# Shaping a Minibinder Against Flavodoxin

The starting design, a 94-residue minibinder, had no reliably defined position on its target, a flavodoxin from Eubacteriales. All structures and binding outcomes described here were predicted from models of the two proteins together, not measured.

Target sequence: MGISAFTGTLKEGNTALKTIVLYYSLSGNTKAEAERIAKEENAELCEIQETKKRSRFSAFVPGCLQARQRQTPAIKPLGHPLSNFDRIIIGCPIWAGFPAPAWNAVLQLLPEGKDVSLFFCSASGKTTQSQQGTKDLIAQKGCTLSGYRDIKTGTDKTHG

Starting binder: SEVAEALLKVIAEMQKIIKEHGFDPDKDLVFPDTESFDNEDEDGSDLGLYRFIYDRSLEFLELNREKFLARGADLSELDALFEDAKRLIERAAQ

Here is the predicted structure of the unmutated complex.
């Protein structure tokens, strides 16, 4: 009988929060952090995909300008209605001090009244220049910003 | 702005050369080793960003100039666009 299990008593009006991690990643650093966070939070994991895939060049030069200007690229449908989640965690790399442009596309999709946490991956581990503007944009969407992390990641110069 | 437009022209011309001569940027081209797209150590001004993008784009061109030339690329228009962008950045800094 070794069921110490659960029976559904857990859900009798005490349902665990439903969390999703949305991430954009070019080189895999942000993907790795998103996977770790999703496991820790017992969250759904969803990749943000631009309709036109970026090369390192299009990220390196035009992507940095687009990030700095907070341009909104076209993205593929997420496949998850964000209104179904209690907490939304969003991560991406930082390009030229600003979130990668795909972050702006997800911002447009945020429902009001959600708990939002952010994580940003960069070689410097800093977002000082863009941080306040990013927080303001979340507040303008009617969301509560419950977490903000800058994560220093190594460059992926080694072949693994 | 006028500097941003000049930089976009540089970028577009580099992309045109890369595409027309069959380069795969992820396999064939070398990127600056300071590769961090992150420049938070700058003062955050628009001019600081434009100079960062200019410097990195020029470094990228110089790292790959011989490869571009080896495939028959004509770099004269690109070189002129870099000079125009440099001039506009210098003017904006005054």
């Amino acid at each position: 009988m070794g069921i110490s299990a659960f029976t559904g008593t857990l859900k009798e009006g005490n349902t665990a929060l439903k969390t999703i991690v949305l991430y954009y990643s070019l080189s895999g650093n942000t993907k790795a952090e998103a996977e770790r966070i999703a496991k820790e939070e017992n969250a759904e994991l969803c990749e943000i995909q631009e309709t036109k895939k970026r090369s390192r060049f299009s990220a390196f030069v035009p992507g940095c300008l687009q990030a700095r200007q907070r341009q909104t690229p076209a993205i593929k449908p997420l496949g998850h209605p964000l209104s179904n989640f209690d907490r939304i965690i969003i991560g991406c790399p930082i390009w030229a001090g600003f979130p990668a442009p795909a972050w702006n596309a997800v911002l447009q999709l945020l429902p009001e009244g959600k708990d939002v946490s952010l994580f940003f991956c960069s070689a410097s581990g800093k977002t000082t220049q863009s941080q306040q503007g990013t927080k303001d944009l979340i507040a303008q969407k009617g969301c509560t910003l419950s977490g903000y992390r800058d994560i220093k990641t190594g460059t992926d110069k080694t072949h693994g | 702005s006028e500097v941003a437009e000049a930089l976009l022209k540089v970028i577009a011309e580099m992309q045109k050369i890369i595409k027309e001569h069959g380069f795969d940027p992820d396999k064939d081209l070398v990127f600056p080793d300071t590769e961090s797209f992150d420049n938070e150590d700058e003062d955050g001004s628009d001019l600081g960003l434009y100079r960062f993008i200019y410097d990195r784009s020029l470094e990228f061109l110089e790292l790959n100039r011989e490869k571009f030339l080896a495939r028959g690329a004509d770099l004269s228009e690109l070189d002129a666009l870099f000079e125009d962008a440099k001039r506009l950045i210098e003017r904006a800094a005054q």

Each design was built on the template, meaning the best-ranked binder up to that point.

## The binder's central loops and second helix

The mutation D33Y was predicted to boost binding greatly, and this design became the template. The binder now took a defined pose, with its loop residue Y33 lying against target F60 and hydrogen-bonding to the backbone of target R56. An aromatic ring probably suited the neighboring phenylalanine better than a short, charged aspartate did.

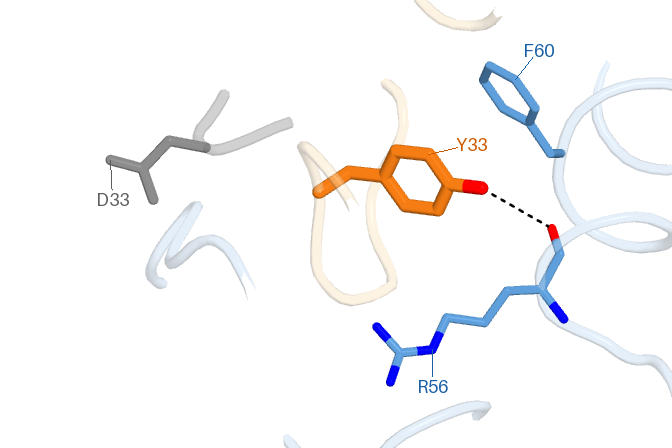
D33Y with target R56 and F60, showing the old side chain in gray (overlaid on the new pose), the new one in orange and target residues in blue. Here and below, any dashes link polar atoms that lie close in one sampled model; some don't hold up in repeat predictions, and the text doesn't count them.

D38T/R56W ranked far lower and was set aside. In the template, binder D38 touched target I94 and S122 and hydrogen-bonded to S124, while binder R56, in helix 2, rested on target F60. The mutant had no dependable pose. Losing the carboxylate, adding a bulky indole, or both could have been responsible.

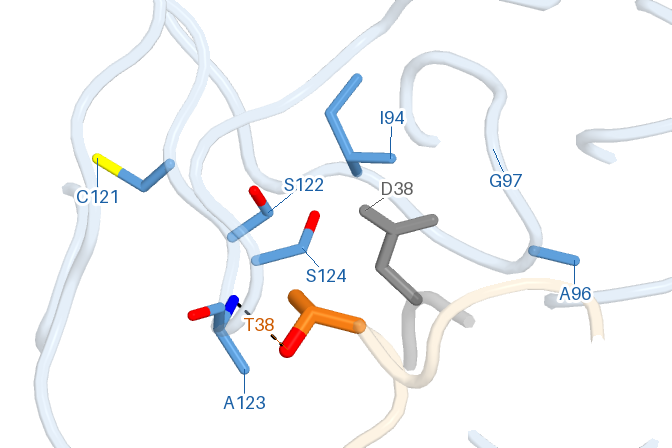
D38T with target I94, A96 and C121 through S124.

With I53L, the design far outperformed the template in silico and replaced it. In helix 2, I53 had contacted target V61 and L65; L53 kept both and also reached F60 and C64. Leucine branches farther from the backbone than isoleucine, which may have fitted this hydrophobic patch better. Binder A4, E35 and F37 also gained contacts with target L65, S25 and L26, respectively, although binder S45 lost a backbone hydrogen bond to target R68.

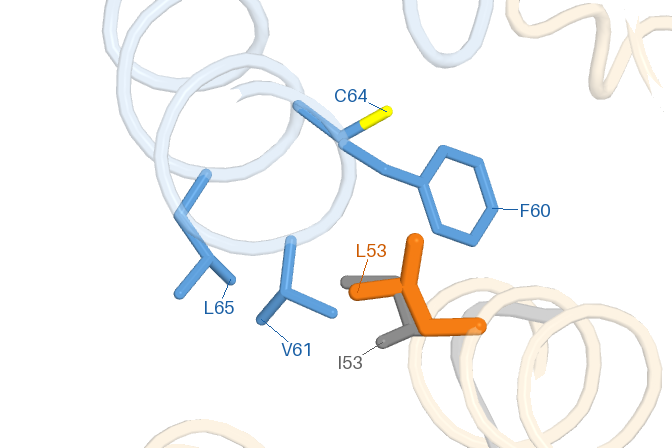
I53L with target F60, V61, C64 and L65.

## The binder's strand and flanking loops

F31Y/D38L was predicted to diminish binding sharply and was not kept. Y31 preserved the loop's contacts with target R56 and F57, adding F60 and a hydrogen bond to the F57 backbone. L38, however, gave up the aspartate's hydrogen bonds to target S124 and lay against A96 in a shifted pose. The loss of those polar bonds was a plausible cause, but neither mutation was tested alone.

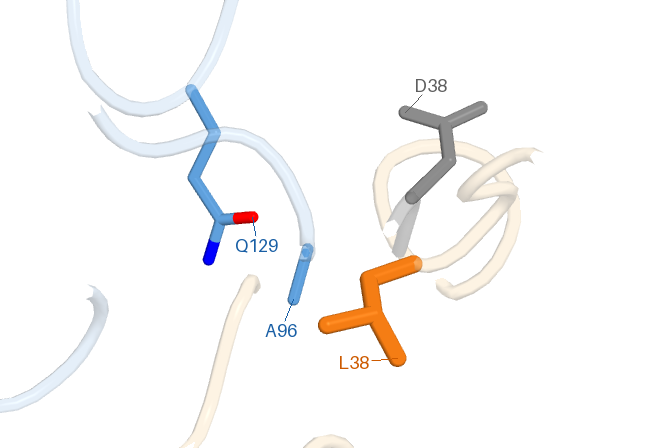
D38L with target A96 and Q129, the old binder overlaid on the new pose.

S36M/D38Y underperformed in silico, leaving the template in place. On the strand, S36 had hydrogen-bonded to the backbone of target C121, whereas M36 met target F60. Y38 exchanged the bonds to target S124 for a backbone pairing with A96. The binder shifted, and its E35 lost contact with target S25. Together, the larger side chains seemed poorly suited to the sites of two small polar ones.

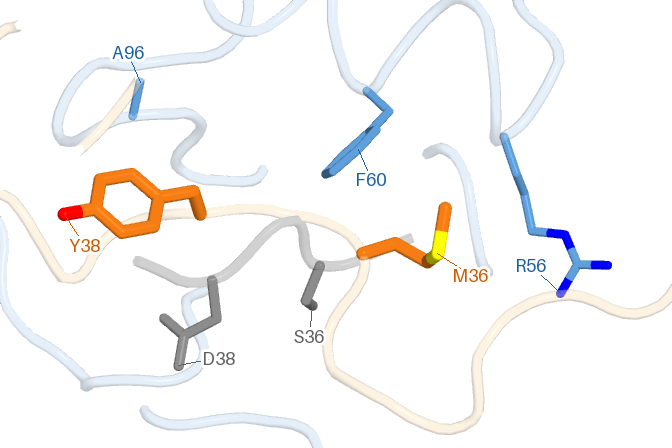
S36M/D38Y with target R56, F60 and A96, the old binder overlaid on the new pose.

The charge reversal E40R ranked lower and was dropped. This loop glutamate had lain against target S124 and K126, but the arginine found no lasting partner, perhaps because the lysine repelled it. The contacts that binder A4, E35 and F37 had gained with I53L also disappeared.

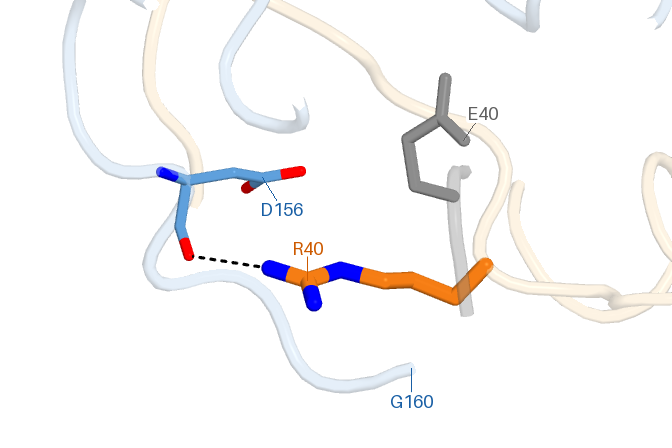
E40R with target D156 and G160, the old binder overlaid on the new pose.

## Around the target's two phenylalanines

For R56G/F60A, the models predicted a large boost in binding, making this design the template. Both mutations shortened helix 2 side chains. Binder G56 only grazed target F60, where the arginine had packed, and binder A60 retained contact with target F57. Binder Q15, P25 and L29 newly reached target S58, S55 and F57, respectively, though binder D26 lost its salt bridge to target R56. Removing bulk may have let the surfaces settle together, but the two contributions could not be separated.

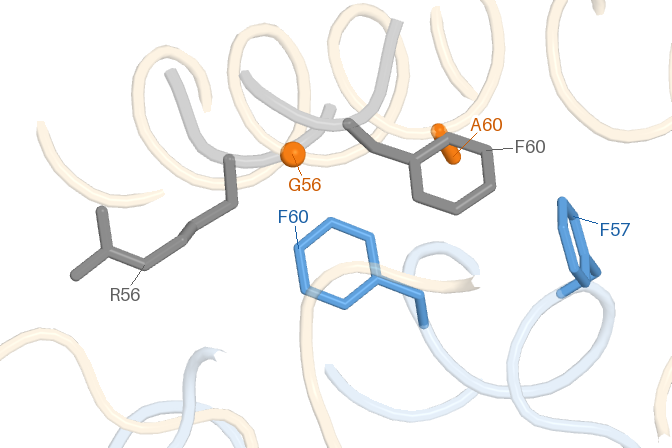
Binder mutations R56G/F60A with target F57 and F60.

The reversion Y33D ranked far lower, so tyrosine stayed. Y33 had packed against target F60, D156 and K157 and bonded through its backbone to target R56. Aspartate merely brushed a few target residues, including S27, N29 and K157. This agreed with D33Y in suggesting that the large ring helped seat the loop.

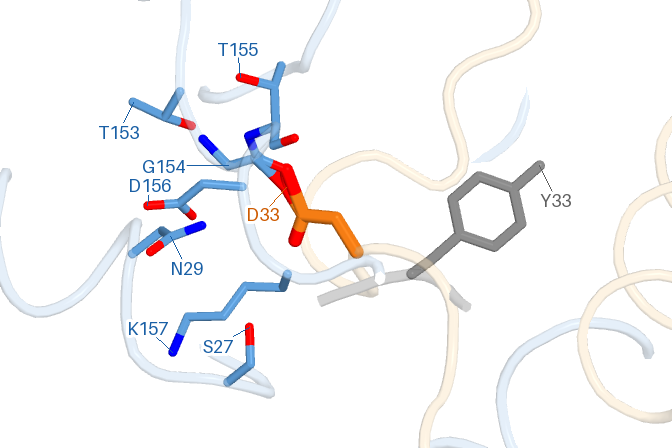
Y33D with target S27, N29 and T153 through K157.

## The target's polar loop and the adjoining helix

F31L/E35W underperformed the template in silico and was discarded. On the binder's strand, E35 had hydrogen-bonded to target S25 and T30 and to the backbone from L26 through T30. W35 abandoned that network for target R56, F57 and F60. Meanwhile, L31 kept target R56 and F57 but lost F60 and T158. Loops with inward-facing backbone amides often cradle anions, so the missing carboxylate was a likely, though unisolated, cause.

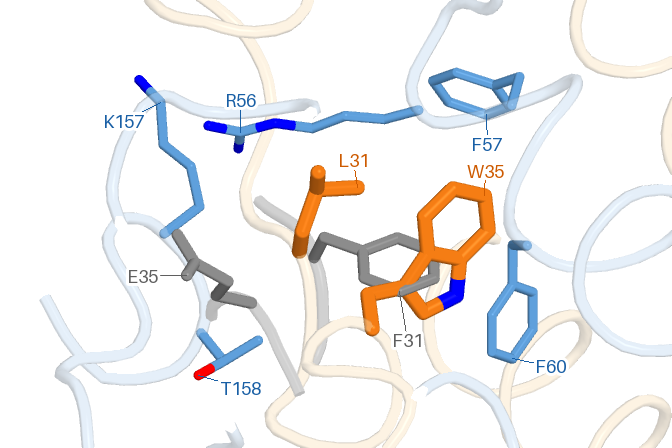
F31L/E35W with target R56, F57, F60, K157 and T158, the old binder overlaid on the new pose.

Q15E, in helix 1, left predicted binding about the same and was not adopted. Glutamine and glutamate both rested against target S58, suggesting that this contact was largely indifferent to charge.

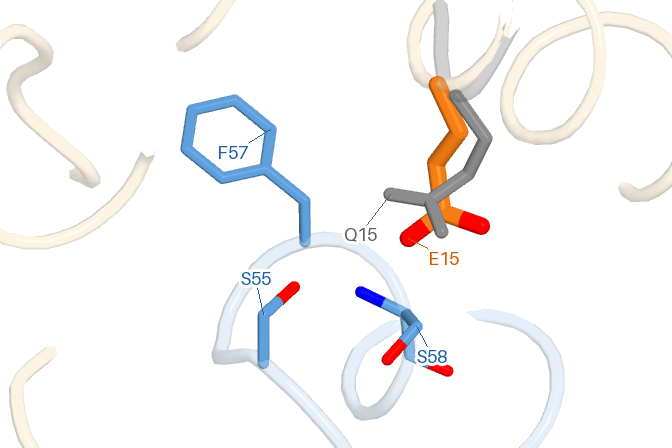
Q15E with target S55, F57 and S58.

The loop mutation T34D ranked roughly level with the template, which was retained. Like threonine, aspartate hydrogen-bonded to target S27, N29 and R56, and it added a salt bridge to that arginine. However, its backbone pairing with target D156 vanished, as did the bond from binder F31 to target T158. Gains and losses may have canceled.

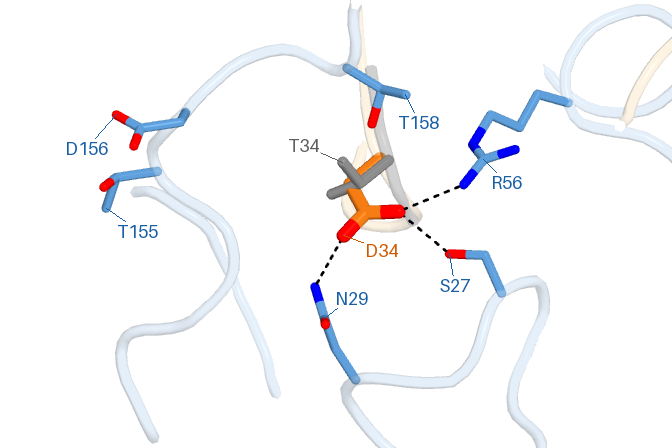
T34D with target S27, N29, R56, D156 and T158.

E35L/S57W was predicted to diminish binding greatly and was not carried forward. In helix 2, S57 had scarcely reached target F60 and V61, while W57 packed against both and hydrogen-bonded to their backbones. Yet L35 touched only target F60, and the pose moved. As with E35W, new hydrophobic contacts apparently failed to replace the glutamate's network, although the added tryptophan could also have displaced the binder.

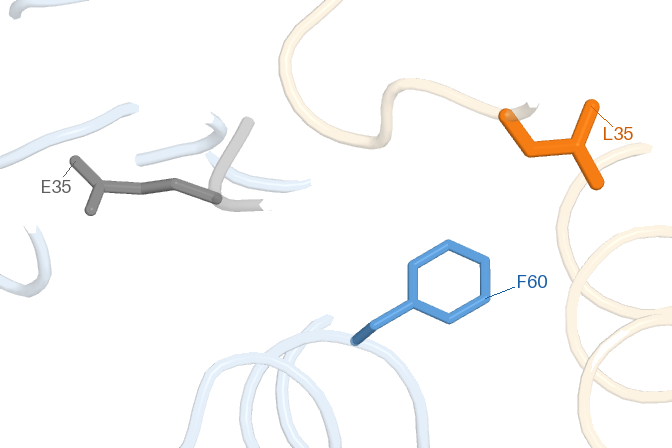
E35L with target F60, the old binder overlaid on the new pose.

## The target's tail and the interface rim

L69K performed comparably to the template in silico and did not replace it. Neither side chain at this helix 2 position made sustained contact with the target, which probably explained the tolerance.

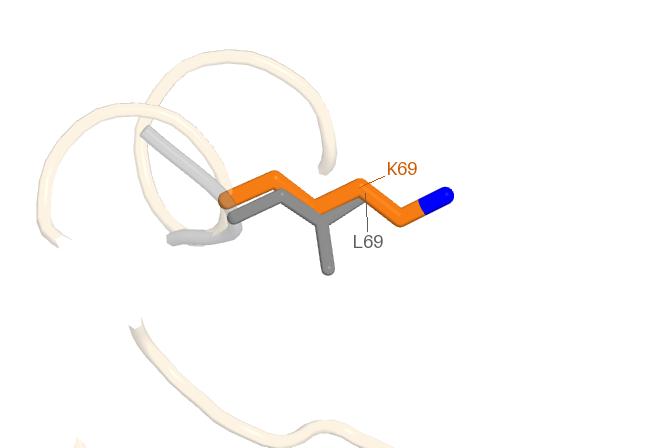
L69K, with no target residue near enough to be drawn.

Predicted binding was little changed by L63K, and the template stood. The helix 2 leucine had leaned on target H159, whereas lysine only skimmed target T158. That contact with the tail appeared to contribute little.

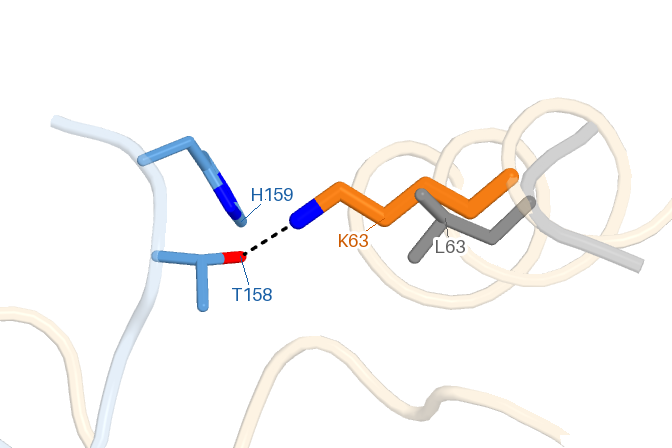
L63K with target T158 and H159.

Q15E/T34G ranked about even with the template and was not taken up. E15 still met target S58, but G34 had only glancing contact with target S27, R56 and D156, in place of threonine's hydrogen bonds. Binder P25 and E59 gained contacts with target F57 and H159, respectively. The contacts did not clearly explain why the lost bonds cost so little.

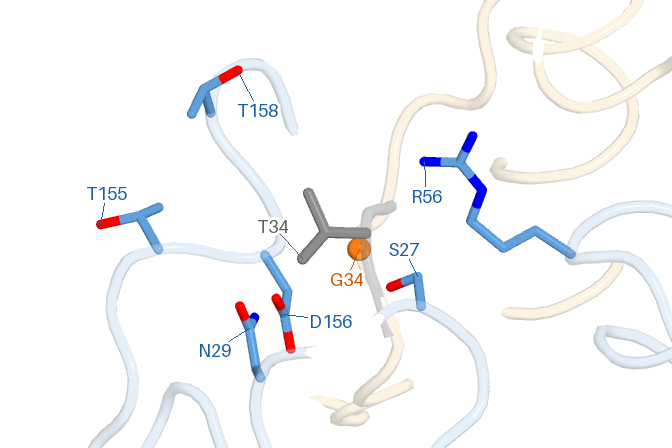
T34G with target S27, N29, R56, D156 and T158.

## The interface as a whole

The best design carried D33Y/I53L/R56G/F60A. It ranked far higher than the start and had a confidently predicted interface.

Final binder: SEVAEALLKVIAEMQKIIKEHGFDPDKDLVFPYTESFDNEDEDGSDLGLYRFLYDGSLEALELNREKFLARGADLSELDALFEDAKRLIERAAQ

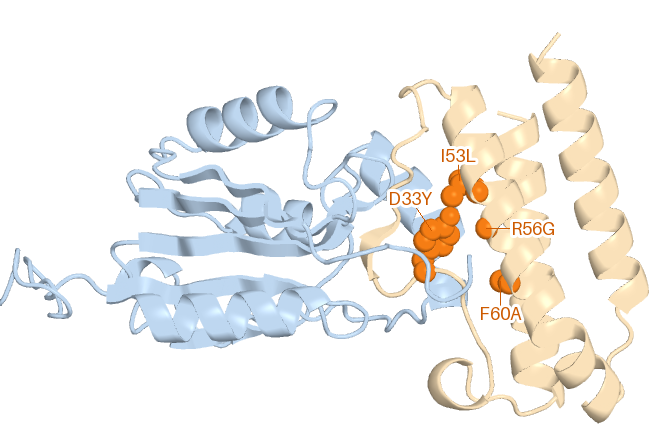
The final complex, with the target in pale blue, the binder in pale orange and side chains that differ from the start as orange spheres.

The predictions favored a binder that covered the target's hydrophobic patch from F57 to L65. Single mutations supported an aromatic tyrosine at binder position 33 and leucine rather than isoleucine at 53, with binder L8, F31, F37 and F52 adding nonpolar contacts. Small residues at binder positions 56 and 60 were favored as a pair.

Against the target's loops, the models preferred polar partners: binder E35 for target S25 through T30, and binder S36 and D38 for target C121 through S124. That evidence came from double mutations, but every design that replaced one of these residues ranked lower. Binder positions 15, 34, 63 and 69 tolerated the substitutions tried. By these predictions, the changes to avoid were aspartate at 33, arginine at 40, and exchanging the carboxylate at 35 or 38 for a hydrophobic or aromatic side chain.